Interviewer: The target is the flagellar secretion chaperone FliS from Gammaproteobacteria: MYTKTGNSAYTAVSLDSQITGATPHQLIVLLYDGAINAMKRAEIYFQSGNIARRGEMISRAINIIDNGLRAGLDHEKGGKIAEELESLYDYISRTLLEANLNKSGEKLPHLIALMTGMAETWQAIAPQQKQVKHG

The starting antibody Fv, numbered sequentially along each chain, is: VH: QVQLVESGPGLVQPSQSLSITCTVSGFSLSDYGVHWVRQSPGKGLEWLGVIWPGGRTYYNAAFISRLSITKDNSKSQVFFKMNSLQPNDTAVYYCDRLETGKEYIRYWGQGTLVTVSA VL: DVLMTQSPLSLPVSLGDQASISCRSSQTVPEEILKERLEWYLQKPGQSPKLLIYKASNRAYGVPDRFSGSGSGTDFTLKISRVEAEDLGVYYCFQRLSRSRTFGGGTKLEIK

Structure prediction before any mutation:
Amino acid sequence: MYTKTGNSAYTAVSLDSQITGATPHQLIVLLYDGAINAMKRAEIYFQSGNIARRGEMISRAINIIDNGLRAGLDHEKGGKIAEELESLYDYISRTLLEANLNKSGEKLPHLIALMTGMAETWQAIAPQQKQVKHG
Amino acid sequence: QVQLVESGPGLVQPSQSLSITCTVSGFSLSDYGVHWVRQSPGKGLEWLGVIWPGGRTYYNAAFISRLSITKDNSKSQVFFKMNSLQPNDTAVYYCDRLETGKEYIRYWGQGTLVTVSA
Amino acid sequence: DVLMTQSPLSLPVSLGDQASISCRSSQTVPEEILKERLEWYLQKPGQSPKLLIYKASNRAYGVPDRFSGSGSGTDFTLKISRVEAEDLGVYYCFQRLSRSRTFGGGTKLEIK
Repeated sequence: MYTKTGNSAYTAVSLDSQITGATPHQLIVLLYDGAINAMKRAEIYFQSGNIARRGEMISRAINIIDNGLRAGLDHEKGGKIAEELESLYDYISRTLLEANLNKSGEKLPHLIALMTGMAETWQAIAPQQKQVKHG
Repeated sequence: QVQLVESGPGLVQPSQSLSITCTVSGFSLSDYGVHWVRQSPGKGLEWLGVIWPGGRTYYNAAFISRLSITKDNSKSQVFFKMNSLQPNDTAVYYCDRLETGKEYIRYWGQGTLVTVSA
Repeated sequence: DVLMTQSPLSLPVSLGDQASISCRSSQTVPEEILKERLEWYLQKPGQSPKLLIYKASNRAYGVPDRFSGSGSGTDFTLKISRVEAEDLGVYYCFQRLSRSRTFGGGTKLEIK
């Protein structure tokens, strides 16, 4: 998560509004950080056998993904990219639920890596849509 | 010029199916989603569903068991089908498209009245 | 299970009056996301709905400046500073979240 620390806040302000509309880039970064943190905590609780805390962290991650990241997608502007992100978020959310129900954390490292990669991509996105002055 | 035009049957018997065609011009169905909305005396405006450029559909949960939206990009047509109509499905049915680019505009068809006889 | 609660259901006015219509969302999404997807519509008898306000406070193309939208959290307001005859009809708030799109129940603006 912090592998690109330092100027992440400034990079996060470069929001790609074509995918999420004008949702503030700071909010998107915070949602990613929150979901990744919850997933990492769930991973620890899988290892320690703490079922109640595991369920809490999985539910928190799913809520952030479904009610933050997915709700913030703008299919009207994002087109097929928004549809692809929708499918990826759906996969992550369902796989988190399955991990909790099946009591198996073996996929959590994969899901954390996917979320981290997407978070880094968001942090690196330049404001290309701003070169289109009025449209 | 962006235009949407609904074409429907007008009158439907109870428990029959409704089919409406939305014919679009001035834009491509490969670039924009098309939504369906109805207006009834009892419930006002209700969003029914959408078909996105890639063909993914989303439906209002109250209608998902009886609603199907499909399209043919080459004909510039979106097809709305709803099964098991009842008298309270009497409404004006619209298709619409949202533009969020330079100007924020929602383009509507003129609507087609569908009456389900009592 | 999304609910858009709109009040009042009927708003009788005299021409030239100020009008105020409220809308509240039951959504639990961050307010920045909801505000971005909050719209107001007017439907006059026999006409298609007309977009008035988008992103909670921005006037749509061709909408007079007597219309204004505001709100935060889950509570939103449409105001008309001086009602004209062309403003009569039914007003709806609408949320267009990615997987959840819901109109409010409507507010009929009508002459006393």

Designer: Every structure and outcome here is a computed prediction, not a laboratory measurement.

Interviewer: The first trial changes heavy Gly55 to Asp, in CDR-H2. What happens?

Designer: Predicted binding is essentially unchanged, so the parent sequence stays. The glycine only grazes target Glu83, and the aspartate finds no lasting partner.

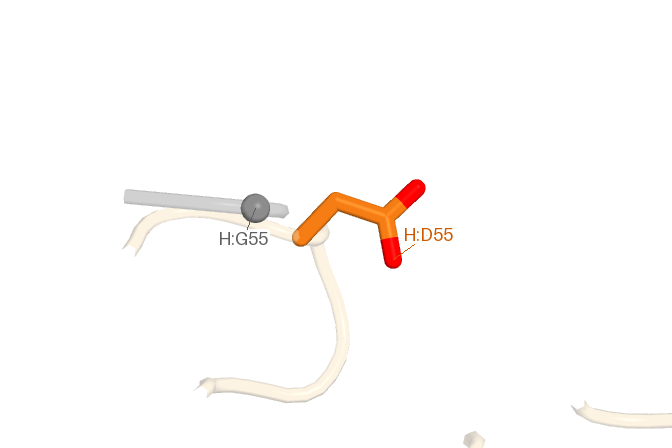
Heavy Gly55 to Asp, with the old side chain gray and the new orange; target residues, blue in these close-ups, are too distant to appear. Dashes in these pictures mark polar contacts in a single prediction; the text goes by what most predictions agree on, which may be fewer bonds.

Interviewer: What about heavy Trp52 to Arg, light Pro30 to Leu and light Arg37 to Phe together?

Designer: They are predicted to diminish binding sharply and are dropped. In the parent sequence, Trp52 rests against target His75, Glu76 and Glu83, Pro30 touches target Leu27, and Arg37 hydrogen-bonds to the target backbone, which a phenylalanine side chain cannot do. The variant has no reliable placement, so blame cannot be assigned.

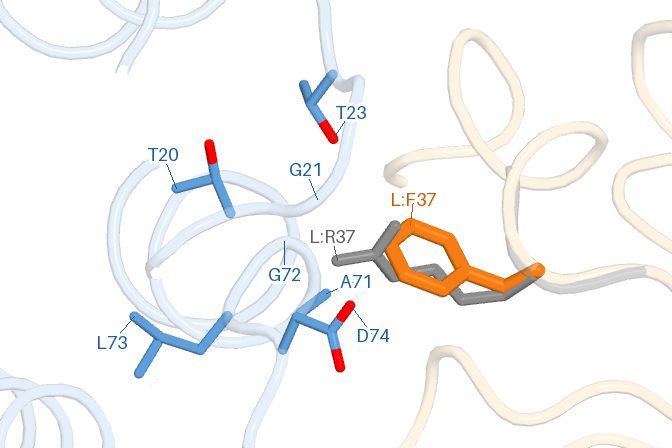
Light Arg37 to Phe, overlaid on the parent pose near target Thr20, Gly72 and Asp74.

Interviewer: And heavy Gly54 to Leu?

Designer: It outperforms in silico and becomes the parent sequence. Leucine keeps the backbone hydrogen bond to target Glu83 and adds packing against that residue and Lys80, probably using the nonpolar stems of their charged side chains. The pose shifts, bringing heavy Pro53, Gly55 and Arg56 onto the same patch while some CDR-L1 contacts fall away.

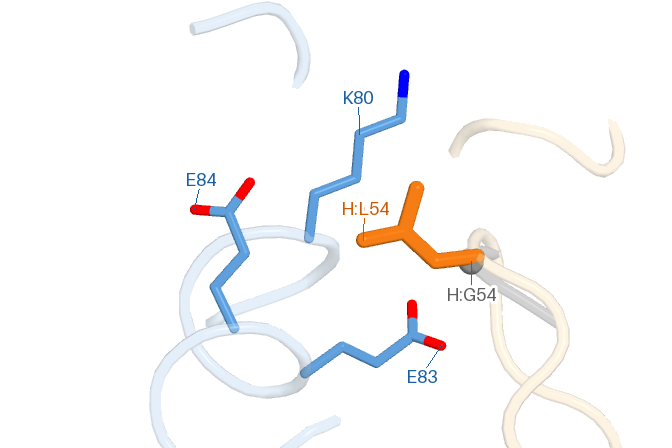
Heavy Gly54 to Leu by target Lys80, Glu83 and Glu84, with the old binder overlaid on the new pose.

Interviewer: Next come heavy Leu54 to Asp, heavy Gly55 to Ala and light Thr28 to Tyr.

Designer: That variant is far less likely to bind, by the model, and is discarded without a dependable pose. Aspartate would put negative charge beside target Glu83, where leucine packs. But Gly55 also bonds to Glu83, and Thr28 touches target Asn7, so any of the edits could matter.

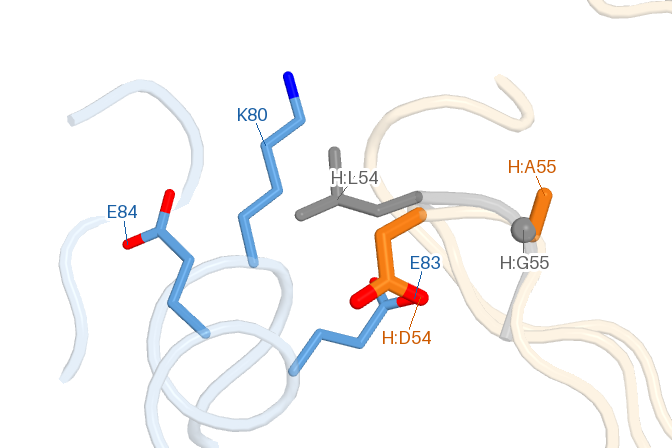
Heavy Leu54 to Asp and Gly55 to Ala, overlaid on the parent pose near target Lys80, Glu83 and Glu84.

Interviewer: How does light Pro30 to Asn fare?

Designer: It performs about the same in silico and is not kept. Asparagine lies against target Tyr10 and Leu27 just as proline does, so this CDR-L1 contact apparently does not require the ring.

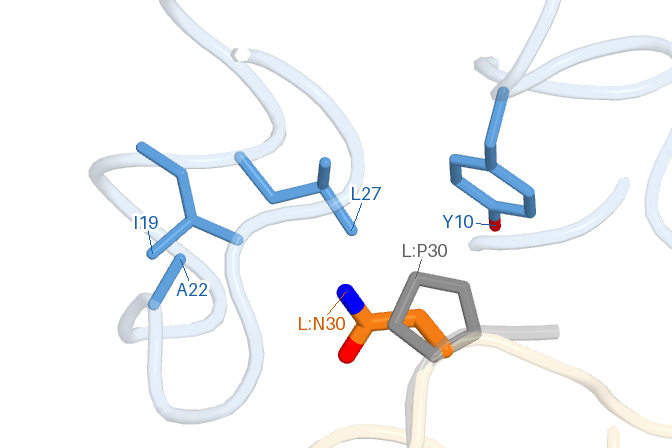
Light Pro30 to Asn beside target Tyr10 and Leu27.

Interviewer: In CDR-H3, what does heavy Leu98 to Lys do?

Designer: It is predicted to destabilize the complex, so leucine stays. Both residues pack against target Glu76, but lysine forms no salt bridge to offset the likely cost of enclosing its charge. The pose also moves, separating heavy Pro53 from target Lys80.

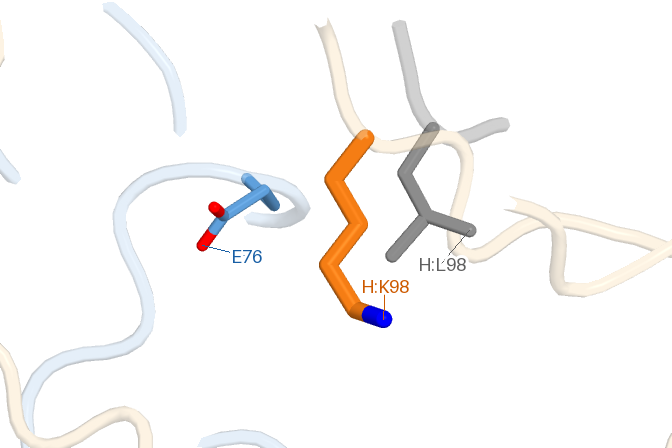
Heavy Leu98 to Lys beside target Glu76.

Interviewer: Suppose the light chain takes Val29 to Ser, Glu32 to Trp and Lys55 to Glu.

Designer: The combination is predicted to boost binding, and all three enter the parent sequence. Position 29 trades packing on target Tyr10 for a backbone hydrogen bond to Asn7. Tryptophan covers target Pro24 and Leu27, a nonpolar patch where glutamate reached only Pro24. In CDR-L2, the previously unengaged position 55 forms a salt bridge with target Lys77. Each is plausible, but their contributions cannot be separated.

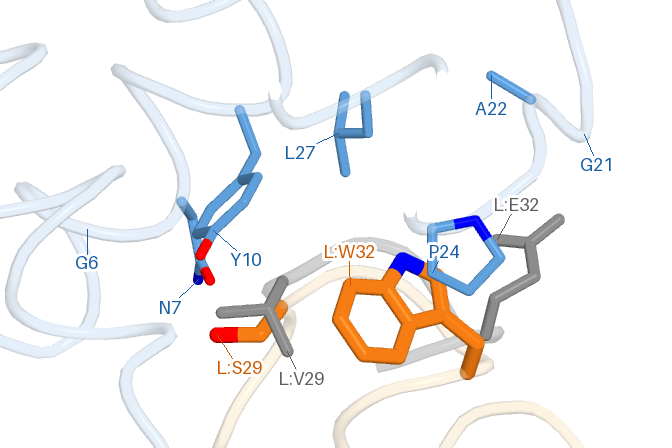
Light Glu32 to Trp and Val29 to Ser near target Asn7, Tyr10, Pro24 and Leu27.

Interviewer: What follows from heavy Ser30 to Phe, in CDR-H1?

Designer: It underperforms in silico and is set aside. Serine's backbone hydrogen-bonds to target Lys80, whereas phenylalanine merely brushes it. The bulky ring may disturb the loop's approach.

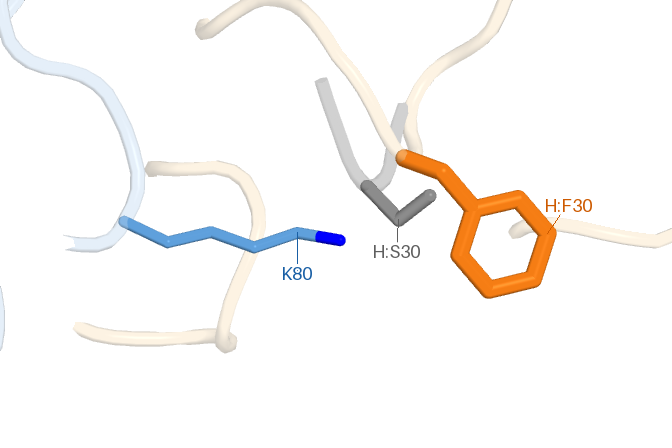
Heavy Ser30 to Phe near target Lys80.

Interviewer: And light Arg101 to Asn, in CDR-L3?

Designer: Predicted binding holds steady, and the parent sequence stands. The salt bridge to target Glu76 disappears with nothing replacing it. Heavy His35 and light Arg96 also engage that glutamate, which may make the bridge dispensable.

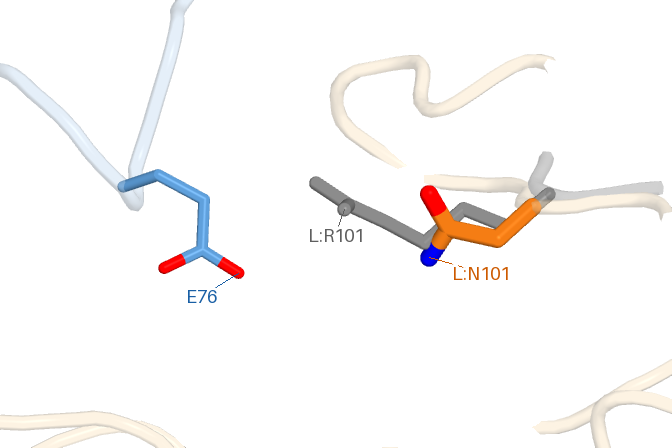
Light Arg101 to Asn near target Glu76.

Interviewer: What if the heavy chain takes Pro53 to Glu, Leu54 to Phe and Gly55 to Ser?

Designer: The model makes binding much less likely, so none is retained. The original residues fit against target Lys80 and Glu83 through packing and backbone bonds. Replacing proline and glycine while enlarging leucine could reshape the turn, though without a trustworthy pose that remains a guess.

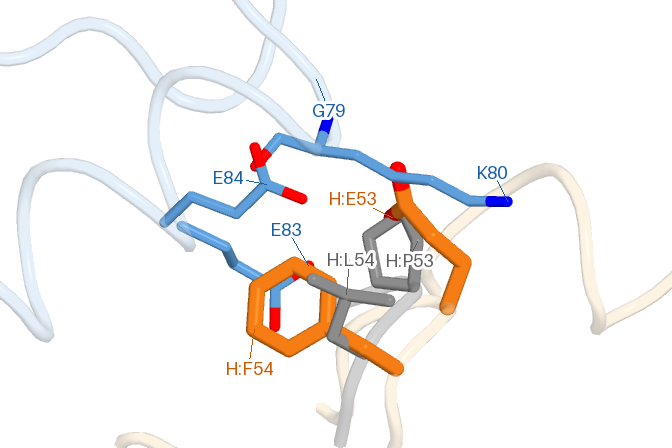
Heavy Leu54 to Phe and Pro53 to Glu, overlaid on the parent pose near target Lys80 and Glu83.

Interviewer: How about light Ser29 to Gln?

Designer: It ties with the parent sequence in silico, and serine remains. The backbone bond to target Asn7 gives way to glancing contacts, while light Thr28 moves onto target Thr5 and Gly6. This edge of the interface seems adaptable.

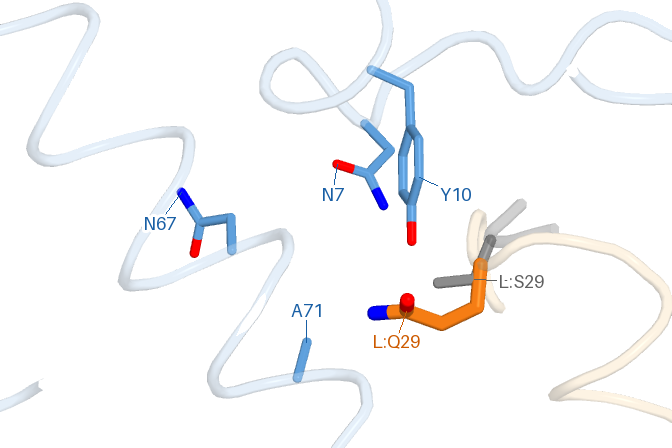
Light Ser29 to Gln near target Asn7, Asn67 and Ala71.

Interviewer: Now take heavy Trp52 to Arg, heavy Thr100 to Val and light Arg37 to Lys.

Designer: Together they are predicted to destabilize the complex severely and are rejected. Arg52 bonds to target His75 and Glu86 but gives up tryptophan's packing on Glu76 and Glu83. Lys37 loses arginine's salt bridge to target Asp74 and its bonds to the Gly72 and Leu73 backbone. Val100 still touches target Lys77. The pose shifts, and I suspect positions 52 and 37, though neither is tested alone.

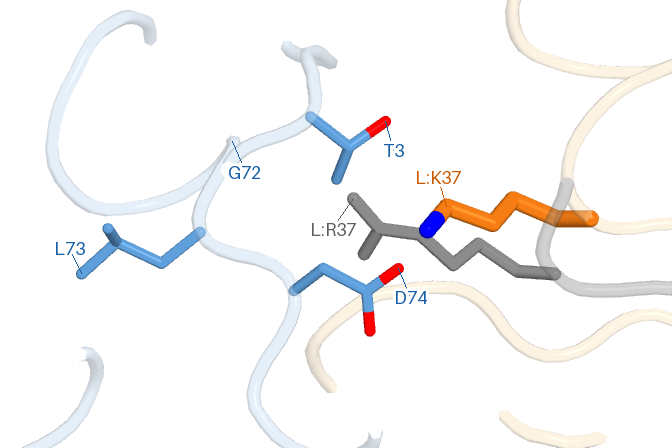
Light Arg37 to Lys near target Gly72, Leu73 and Asp74.

Interviewer: What does heavy Tyr58 to Leu do, in CDR-H2?

Designer: It underperforms by a wide margin in silico, so tyrosine stays. Tyrosine both packs against target Glu86 and hydrogen-bonds to it. Leucine, shorter and lacking a hydroxyl, does neither, and the antibody adopts a different pose, suggesting that tyrosine anchors the orientation.

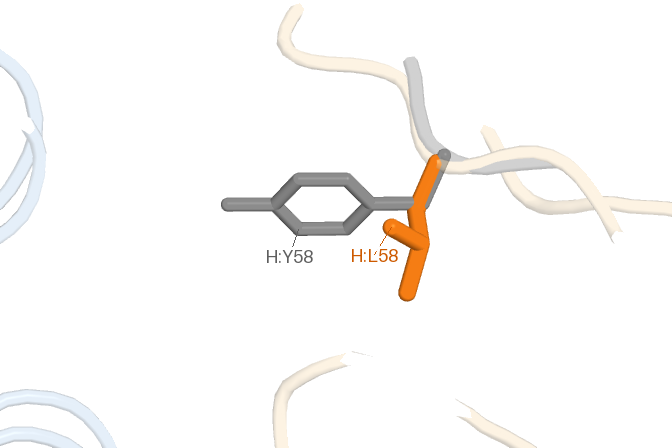
Heavy Tyr58 to Leu, with the old binder overlaid on the new pose and no target residue near enough to show.

Interviewer: Consider light Gln27 to Met, Ser29 to Thr and Arg37 to Asp.

Designer: The set is predicted to diminish binding and is not adopted. Positions 27 and 29 lose touch with target Asn7, and Asp37 makes none of arginine's contacts. An acid is a poor match for target Asp74, making that edit a likely but unproven cause.

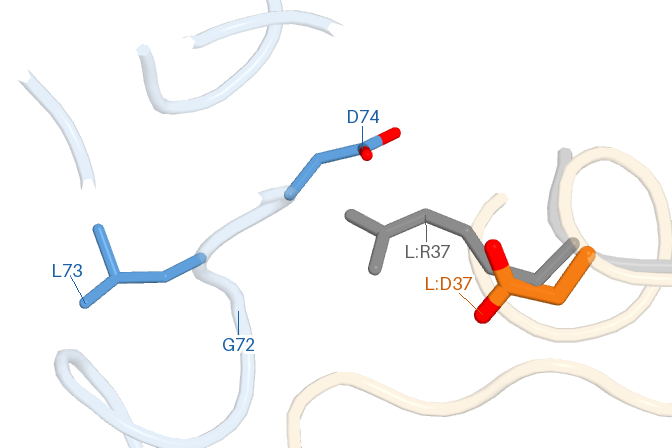
Light Arg37 to Asp near target Gly72, Leu73 and Asp74.

Interviewer: And heavy Leu98 to Asp?

Designer: Predicted binding is greatly diminished, and leucine is retained. No convincing pose emerges, but aspartate would face the like charge of target Glu76. Since lysine also underperforms, this position probably prefers an uncharged side chain.

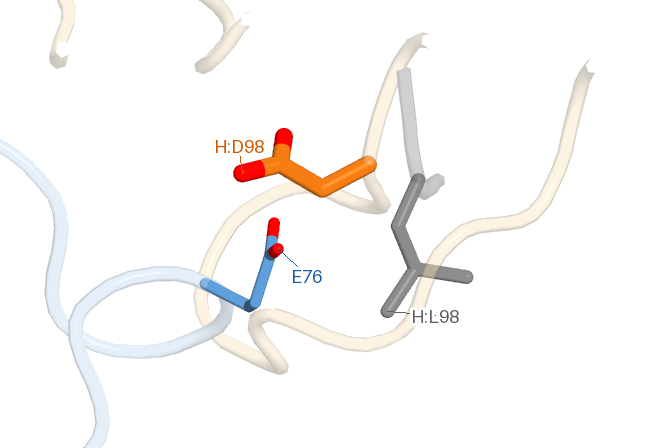
Heavy Leu98 to Asp, overlaid on the parent pose beside target Glu76.

Interviewer: What about light Arg96 to Lys, in CDR-L3?

Designer: Lysine is less likely to bind, by the model, so arginine stays. Arginine forms a salt bridge with target Asp74 and packs against Glu76, while lysine only skims Glu76. The bridges from light Arg37 and Arg101 vanish too, suggesting that arginine's reach and broad tip organize this cluster.

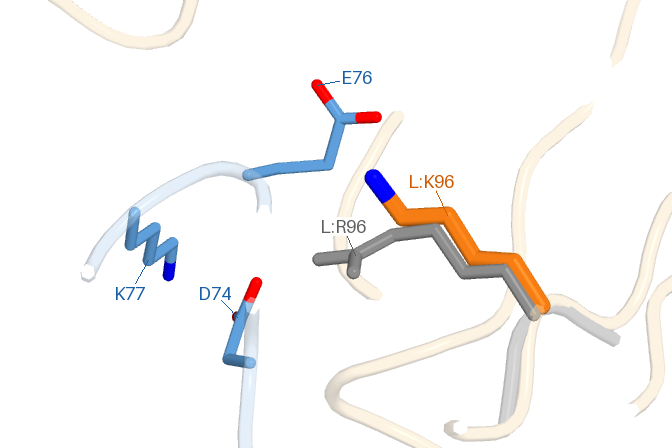
Light Arg96 to Lys near target Asp74, Glu76 and Lys77.

Interviewer: Which design comes out best overall?

Designer: The one combining heavy Gly54 to Leu with light Val29 to Ser, Glu32 to Trp and Lys55 to Glu. It far outperforms the start in silico, with moderate confidence in its interface. Its sequence is: VH: QVQLVESGPGLVQPSQSLSITCTVSGFSLSDYGVHWVRQSPGKGLEWLGVIWPLGRTYYNAAFISRLSITKDNSKSQVFFKMNSLQPNDTAVYYCDRLETGKEYIRYWGQGTLVTVSA VL: DVLMTQSPLSLPVSLGDQASISCRSSQTSPEWILKERLEWYLQKPGQSPKLLIYEASNRAYGVPDRFSGSGSGTDFTLKISRVEAEDLGVYYCFQRLSRSRTFGGGTKLEIK

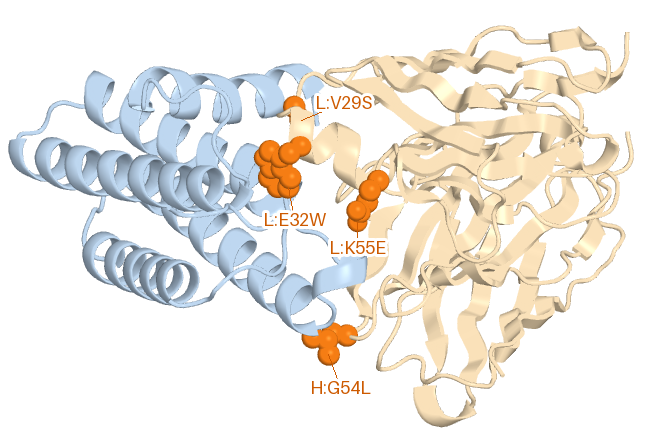
The final complex, target pale blue and binder pale orange, with side chains that differ from the start as orange spheres.

Interviewer: So what does this target want from a binder?

Designer: The predictions favor packing against the target's charged helical surface: leucine at heavy 54 for Lys80 and Glu83, leucine at heavy 98 for Glu76, and tyrosine at heavy 58 for Glu86. They favor arginine at light 96 for target Asp74. Evidence from combined edits also supports tryptophan at heavy 52, arginine at light 37, tryptophan at light 32 over target Pro24 and Leu27, and glutamate at light 55 opposite target Lys77.

Light 29, 30 and 101 tolerate the single substitutions tried. The predictions argue against charge at heavy 98, a bulky ring at heavy 30, replacing heavy 53 to 55 wholesale, and treating lysine as interchangeable with arginine near target Asp74.